Designing a nanobody against the sulfurtransferase TusA

A cysteine sits in a loop of TusA, a small sulfur-carrier protein. Next to it lies a proline, and the neighboring helices offer hydrophobic side chains, several lysines and an aspartate. This is the site considered here for a 113-residue nanobody. Every structure and binding outcome below is a prediction from a modeled complex, and none has been measured.

Target sequence: MSVTPNQTLDARNMSCPMPVLKTKKAMKGMEIGHVLEIIATDPGSMKDMASFCRTTGQELISSEEKSDKTYRFLIKKNK

Starting nanobody: QVQLVESGGGLVQPGRSLRLSCAASGYSDDIFFVAWYRQAPGKQRELVASIHIFYPDKYADSVKGRFTISRDNGKNTVYLQMNSLKPEDTAVYYCNVDLDDYWGQGTQVTVSS

Here is the predicted structure of the unmutated complex.
Amino acid sequence: MSVTPNQTLDARNMSCPMPVLKTKKAMKGMEIGHVLEIIATDPGSMKDMASFCRTTGQELISSEEKSDKTYRFLIKKNK
Amino acid sequence: QVQLVESGGGLVQPGRSLRLSCAASGYSDDIFFVAWYRQAPGKQRELVASIHIFYPDKYADSVKGRFTISRDNGKNTVYLQMNSLKPEDTAVYYCNVDLDDYWGQGTQVTVSS
């Protein structure tokens, strides 16, 4: 199943906690029901995005490590 | 929008202490990250200390064991306790929350023998 993001955040070459903080800022301006795509390179982002979604009530649709060692997240704004 | 006001700087002799304060107005309960940065003349702004709700507090190697960051419960105030100050600590100190683009004026710390 393919989910088309409404907005993409490029967080490559950022060390934790920057990707999750940028994600928080980007989602503040998004409409409820929209999907943010985040692309990161720091492996700590997988823990951070899961914690972000758990803490804020947003939905982590997918969390994937790619073969090129990038990480792709789809987060739906629920609140 | 969060606004930040730093205070507590001054001119002190080496080996003395200062406590910096940062008052955040426009407060939000969802602040994830608070930090102190500093910038000396001719140098880039550098991270000094941070609190992140998901990670242990962090300190620059040059200040470990001498500086302590803290946050006051019930107030949106962030502190930096700076002990055993050295001339190398001379800089303008800034606080920042959630890596926002907004920066205050900072507070000058000068350590001079």

Residues are numbered sequentially along each chain, with no antibody numbering scheme. All replacements are in the nanobody's binding loops, CDR1 to CDR3. Each round is compared with the parent sequence, the best design up to that point. The first parent is the starting nanobody, which the model cannot place reliably on the target.

Round 1. What does Y55R/D100E, in CDR2 and CDR3, do to the starting design? Prediction: Binding is much stronger, and this becomes the parent sequence. A defined complex appears. Binder R55 lies against target C16 and G44, hydrogen-bonds to the G44 backbone and forms a salt bridge with D48, while binder E100 pairs with target K25. Arginine supplies a positive charge that tyrosine lacks, and glutamate reaches farther than aspartate. Either could explain the gain.

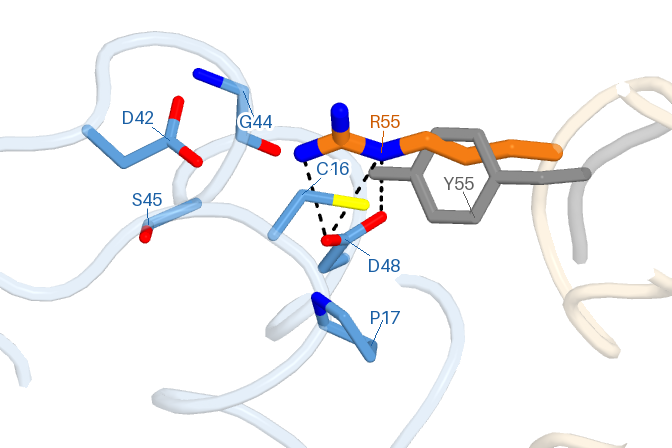
Y55R near target C16, G44 and D48, with the old side chain gray, the new one orange and target residues blue. Here and below, any dashes link polar atoms that lie close in one sampled model; the text counts only contacts that most of the models share.

Round 2. How does D29Q/F32K in CDR1 fare? Prediction: It ranks far lower, with no dependable docking. In the parent, binder D29 forms a salt bridge with target K28, and binder F32 nestles among target V20, L21, K24 and F52. Glutamine gives up the complementary charge, while lysine would bring a positive charge into a greasy patch beside another lysine. Both seem poor matches.

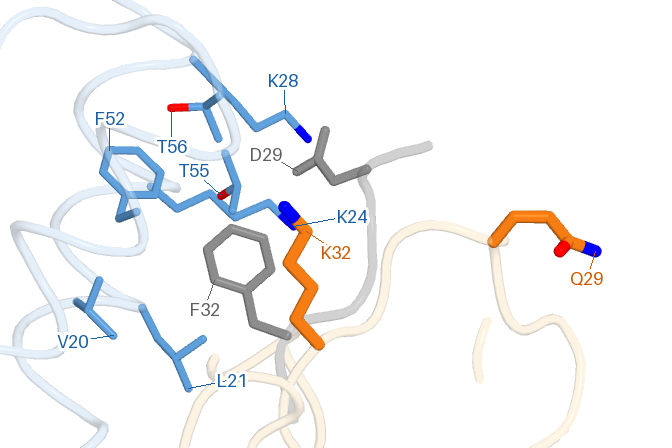
D29Q/F32K with target V20, L21, K24, K28 and F52.

Round 3. What follows from R55Y/D98G, which restores the CDR2 tyrosine and puts glycine in CDR3? Prediction: The variant comes out far behind, and its placement is uncertain. Tyrosine cannot reproduce the salt bridge from binder R55 to target D48. Glycine removes the binder D98 side chain, which rests on target L21 and pairs with K24. Losing charge pairs on both sides of the site plausibly undoes the complex.

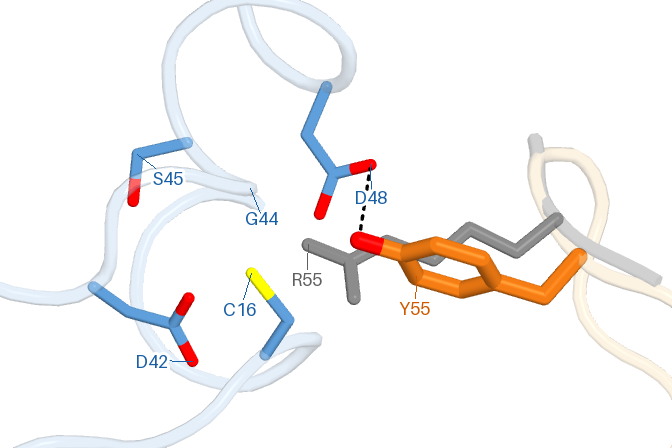
R55Y with target C16, G44 and D48.

Round 4. What about R55K/L99P, in the same two loops? Prediction: Binding is much weaker, and no clear binding mode emerges. Lysine keeps the charge of binder R55 but lacks its broad, hydrogen-bonding guanidinium group. Proline restricts the backbone where binder L99 covers target P17, M18 and L21. Since they come together, this does not show whether lysine alone would serve.

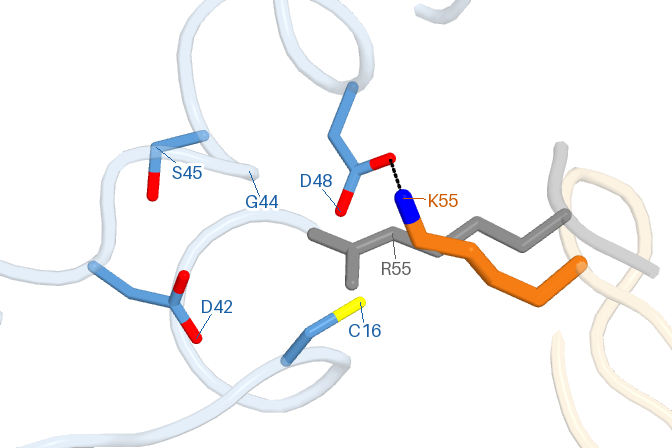
R55K with target C16, G44 and D48.

Round 5. Where does S28T/F33L in CDR1 rank? Prediction: Far below the parent. Binder T28 keeps the hydrogen bond that serine makes to target K28. Binder L33, however, only grazes target P17 and L21, which phenylalanine covers, and binder F32 loses target V20. The contacts suggest that leucine is a poor substitute for a flat ring here.

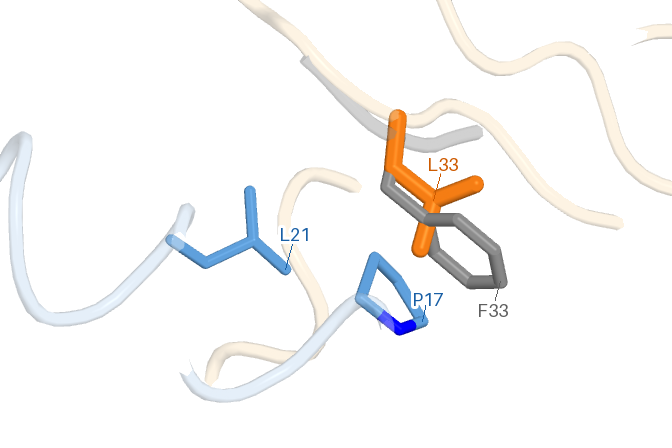
F33L with target P17 and L21.

Round 6. How do the CDR1 replacements D29P/F33M affect binding? Prediction: They are expected to reduce affinity sharply. Binder P29 makes no lasting contact, so the salt bridge to target K28 goes, as does the hydrogen bond from binder S28. Binder M33 merely brushes target P17 and L21, and binder F32 again leaves target V20. Like leucine, methionine seems unable to stand in for the ring, though proline may also distort the loop.

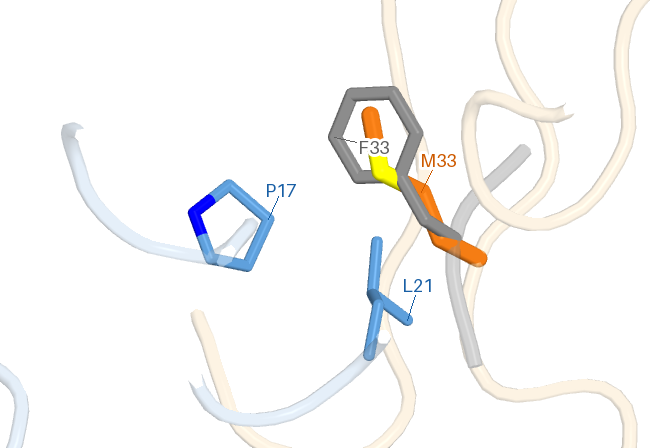
F33M with target P17 and L21.

Round 7. What is the effect of F54L/D98Y, in CDR2 and CDR3? Prediction: The pair is expected to hurt badly, and the model finds no convincing complex. Binder F54 spans target V20, S51, F52 and T55 in the parent, and leucine offers less surface to do so. Tyrosine at binder position 98 adds bulk and removes the charge facing target K24. Either could be responsible.

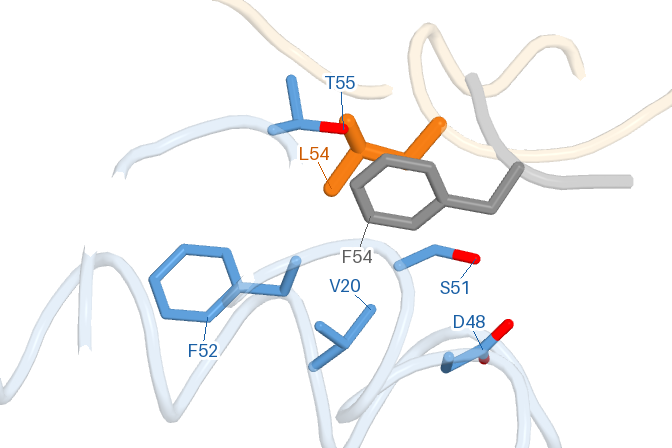
F54L with target V20, S51, F52 and T55.

Round 8. What happens with F33Y/L99F, in CDR1 and CDR3? Prediction: The design falls far behind. Binder F99 still meets target P17, M18 and L21, but binder Y33 keeps only P17. Binder F32 and F54 both lose target V20, and binder S28 loses its hydrogen bond to target K28. Enlarging two side chains that share the same patch may crowd it and shift the nanobody.

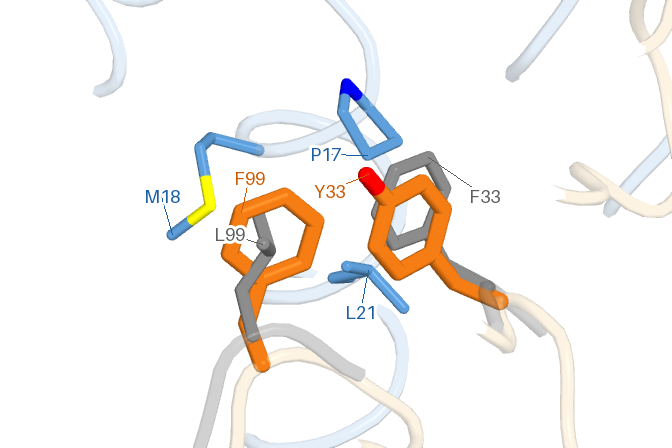
F33Y/L99F with target P17, M18 and L21.

Round 9. How does CDR3 respond to D98W/L99F? Prediction: Binding is far weaker, with no trustworthy orientation on the target. Tryptophan cannot form the salt bridge that binder D98 makes with target K24. It also sits beside a second new ring, and together they may be too bulky for the surface around target L21. More hydrophobic area need not mean a better fit.

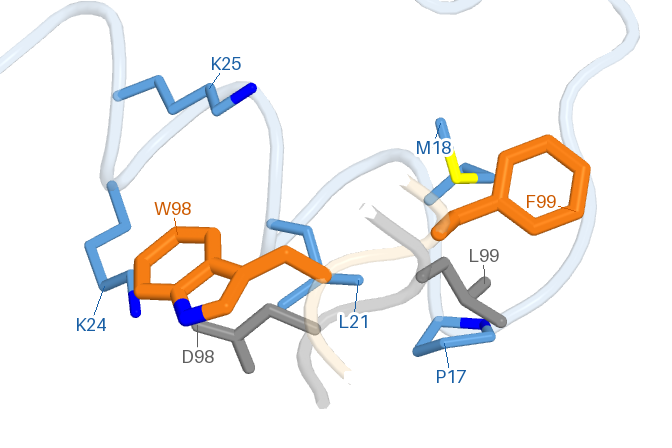
D98W/L99F laid onto the parent's pose, with target P17, M18, L21, K24 and K25.

Round 10. What comes of F32G/L99M, in CDR1 and CDR3? Prediction: A much lower rank, and no settled complex. Glycine strips away the binder ring that fills the space among target V20, L21, K24 and F52. Methionine at binder position 99 remains hydrophobic, although more flexible than leucine. The emptied space is the likelier cause, but the two effects are not separated.

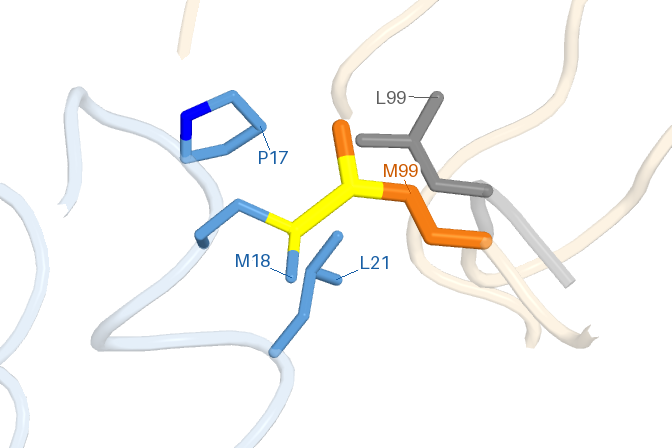
L99M with target P17, M18 and L21.

Round 11. What does D30L/F33Y in CDR1 bring? Prediction: It comes out ahead and is carried forward as the parent sequence. Binder position 30 hydrogen-bonds to target K24 through the backbone both before and after. Binder Y33 covers target P17 and L21, as phenylalanine does. Binder D29 gains contact with target K24, and binder R55 lies closer against target D48, although hydrogen bonds from binder S28 to target K28 and from R55 to target G44 disappear. These shifts do not clearly explain the gain. They do show that Y33 can fit with L99 retained, suggesting that its partner mattered in round 8.

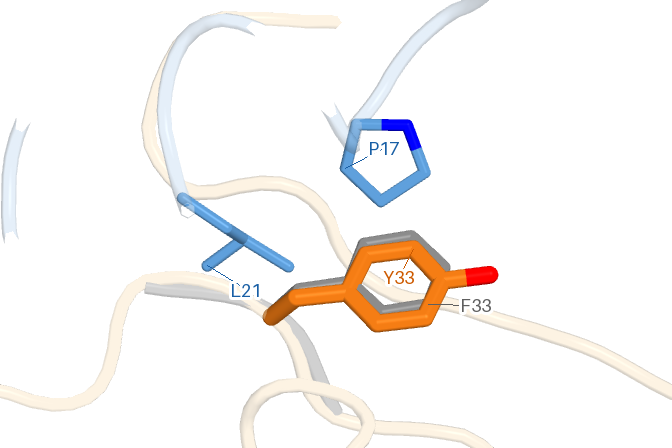
F33Y with target P17 and L21.

Round 12. How does Y33I/H52V, in CDR1 and CDR2, compare? Prediction: It ranks far lower, and the docking becomes unreliable. In the parent, binder Y33 rests on target P17 and L21, and binder H52 on target C16 and P17. Flat rings pack well against proline, and swapping both for branched side chains probably leaves this target loop poorly covered.

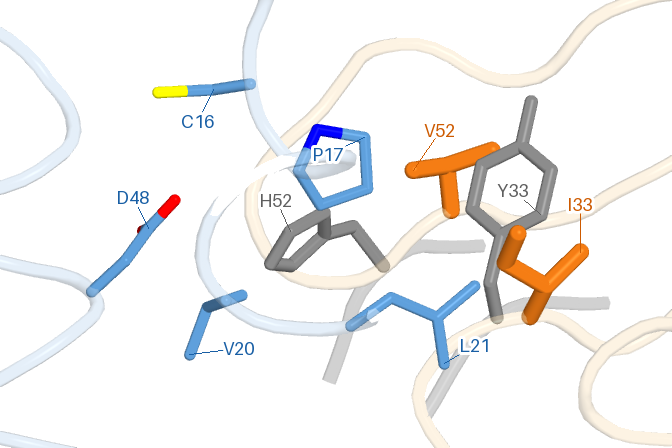
Y33I/H52V with target C16, P17, V20 and L21.

Round 13. What does R55L/E100I do in CDR2 and CDR3? Prediction: It is expected to reduce affinity greatly. Binder R55 in this parent forms salt bridges with target D42 and D48, whereas leucine touches only C16. Binder I100 has no steady partner in place of the glutamate's link to target K25. Binder H52 also loses target C16, and binder F54 loses target V20 and T55. The charge pairs may help hold the hydrophobic center in position.

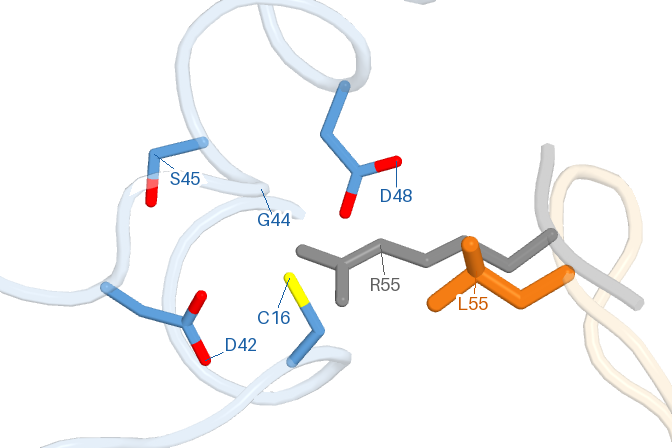
R55L with target C16, D42, G44 and D48.

Round 14. And L30F/D98Y, in CDR1 and CDR3? Prediction: Binding is much weaker, and the model cannot settle on an arrangement. Binder L30 engages target K24 through the backbone, so a ring offers no obvious advantage there. Tyrosine again removes the salt bridge from binder D98 to that same lysine. Glycine, tryptophan and tyrosine at position 98 all accompany large setbacks, which points toward a need for the acid.

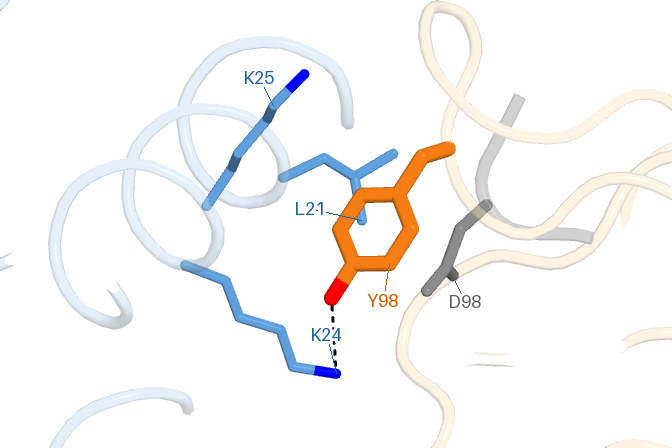
D98Y with target L21, K24 and K25.

Round 15. What is the result of Y33H/F54Y, in CDR1 and CDR2? Prediction: The variant ranks lower, though by less than the earlier setbacks. Binder H33 still meets target P17 and L21. Binder Y54 keeps target V20, S51 and F52, and trades packing against T55 for a hydrogen bond to it. With so much preserved, the contacts give no clear cause. More polar rings may simply cost more to bury.

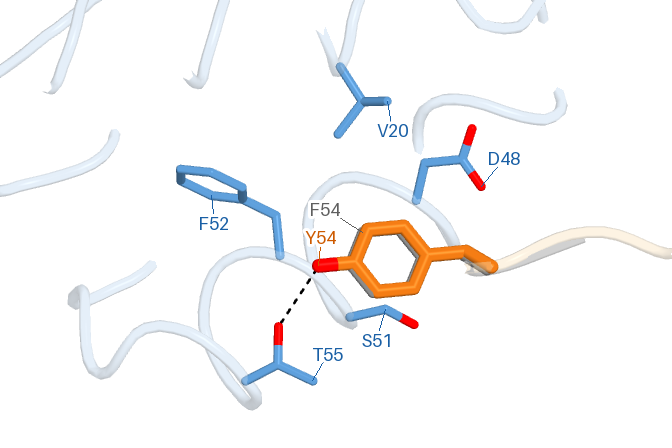
F54Y with target V20, S51, F52 and T55.

Round 16. How does F32L/L99G, in CDR1 and CDR3, turn out? Prediction: It is expected to hurt considerably. Binder L32 keeps target L21, K24 and F52 but misses V20. Binder G99 scarcely reaches target L21, where leucine covers both it and P17. Binder R55 regains its hydrogen bond to target G44 but loses D42, while binder H52 leaves target C16 and binder F54 leaves target V20. The hydrophobic center appears underfilled.

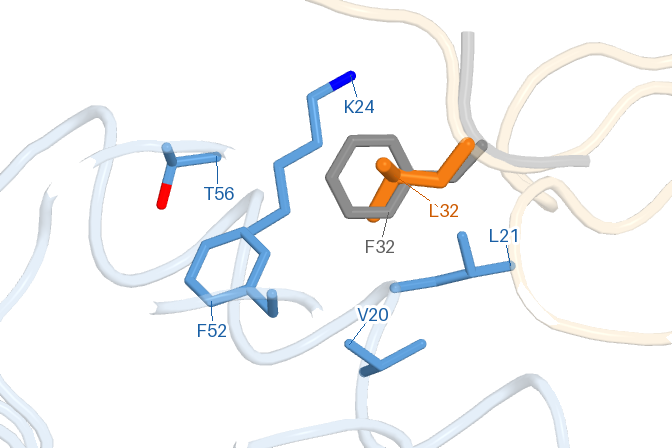
F32L with target V20, L21, K24 and F52.

Round 17. What if the pair is F32L/R55F, in CDR1 and CDR2? Prediction: It comes out far behind. Binder F55 lies against target C16, G44, K47 and D48 but cannot form salt bridges. Binder L32 loses target F52, binder H52 loses target C16, and binder F54 loses target V20 and T55, with binder L30 picking up T55. Covering an acidic patch with a ring seems a poor substitute for pairing with its charge.

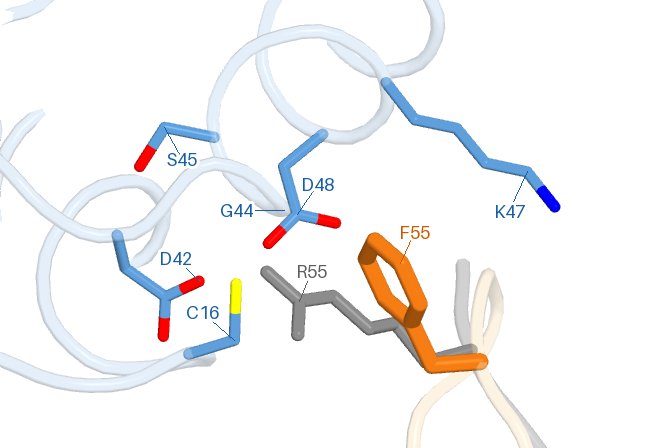
R55F with target C16, G44, K47 and D48.

Round 18. How does F32L/R55V fare at those positions? Prediction: Binding is far weaker. Binder L32 retains all the partners of phenylalanine, but the short binder V55 makes no persistent contact. Binder H52 gains a hydrogen bond to target D48, and binder L30 reaches target T55. Meanwhile binder Y33 loses target L21, and binder F54 loses target V20 and S51. The missing arginine is the more likely cause.

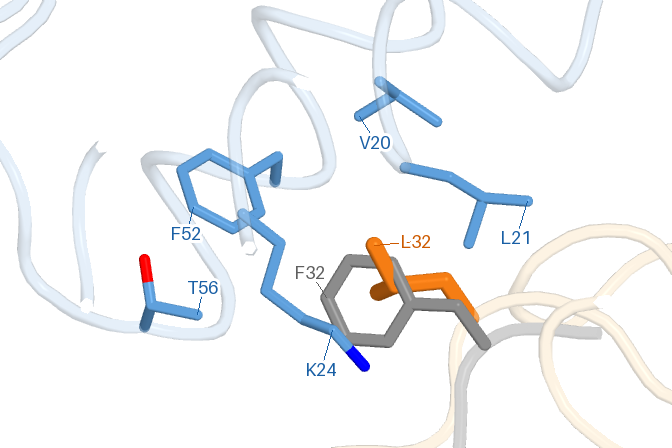
F32L with target V20, L21, K24 and F52.

Round 19. What does F32L/H52F, in CDR1 and CDR2, do? Prediction: It is expected to enhance affinity, and it becomes the parent sequence. Binder F52 keeps histidine's contacts with target C16 and P17 and extends to V20 and D48. Binder L32 gives up target V20 but holds target L21, K24 and F52. Binder R55 keeps its salt bridge to target D48 and regains the hydrogen bond to the G44 backbone, while losing the bridge to D42 and its packing against G44 and D48. The larger, more hydrophobic ring may fill space that leucine leaves, though neither replacement is tested alone. Leucine's compatibility here suggests that its partners drive the losses in rounds 16 to 18.

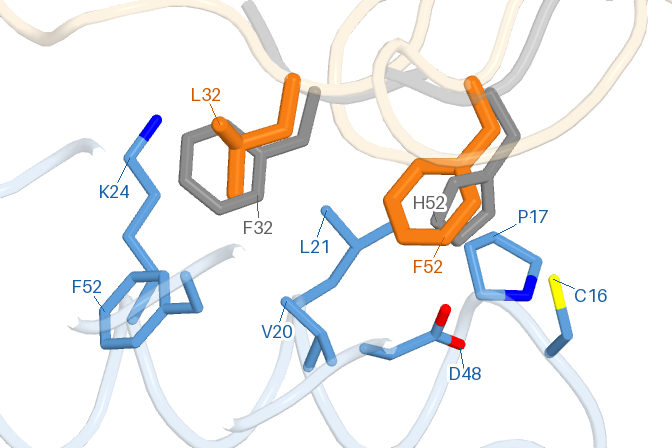
F32L/H52F with target C16, P17, V20, L21, K24, D48 and F52.

The best design overall is that of round 19, carrying D30L/F32L/F33Y/H52F/Y55R/D100E. Its predicted binding is much stronger than that of the starting nanobody, and its interface is modeled with confidence.

Final nanobody: QVQLVESGGGLVQPGRSLRLSCAASGYSDLILYVAWYRQAPGKQRELVASIFIFRPDKYADSVKGRFTISRDNGKNTVYLQMNSLKPEDTAVYYCNVDLEDYWGQGTQVTVSS

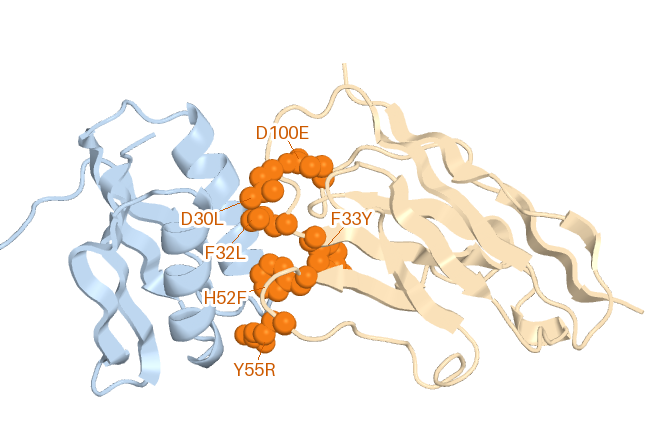
The whole final complex, with the target pale blue, the binder pale orange and side chains that differ from the start as orange spheres.

What does TusA want from a binder? The predictions favor a well-filled hydrophobic center. That means tyrosine or phenylalanine at binder position 33 over target P17 and L21, phenylalanine at binder 52 over target C16, P17 and V20, and phenylalanine at binder 54 against target S51, F52 and T55. Leucine at binder 99 covers target P17, M18 and L21. Binder 32 takes phenylalanine or, alongside the new ring at 52, leucine.

Around that center, they favor complementary charges: binder R55 facing target D48, and binder D29, D98 and E100 facing target K28, K24 and K25, respectively. Binder L30 contributes a backbone hydrogen bond to target K24.

The predictions disfavor removing those charges, putting glycine or lysine into the hydrophobic center, using a nonaromatic side chain at binder 33, and adding rings or proline at binder 99. Because every round changes two residues, these preferences are inferred from patterns across pairs.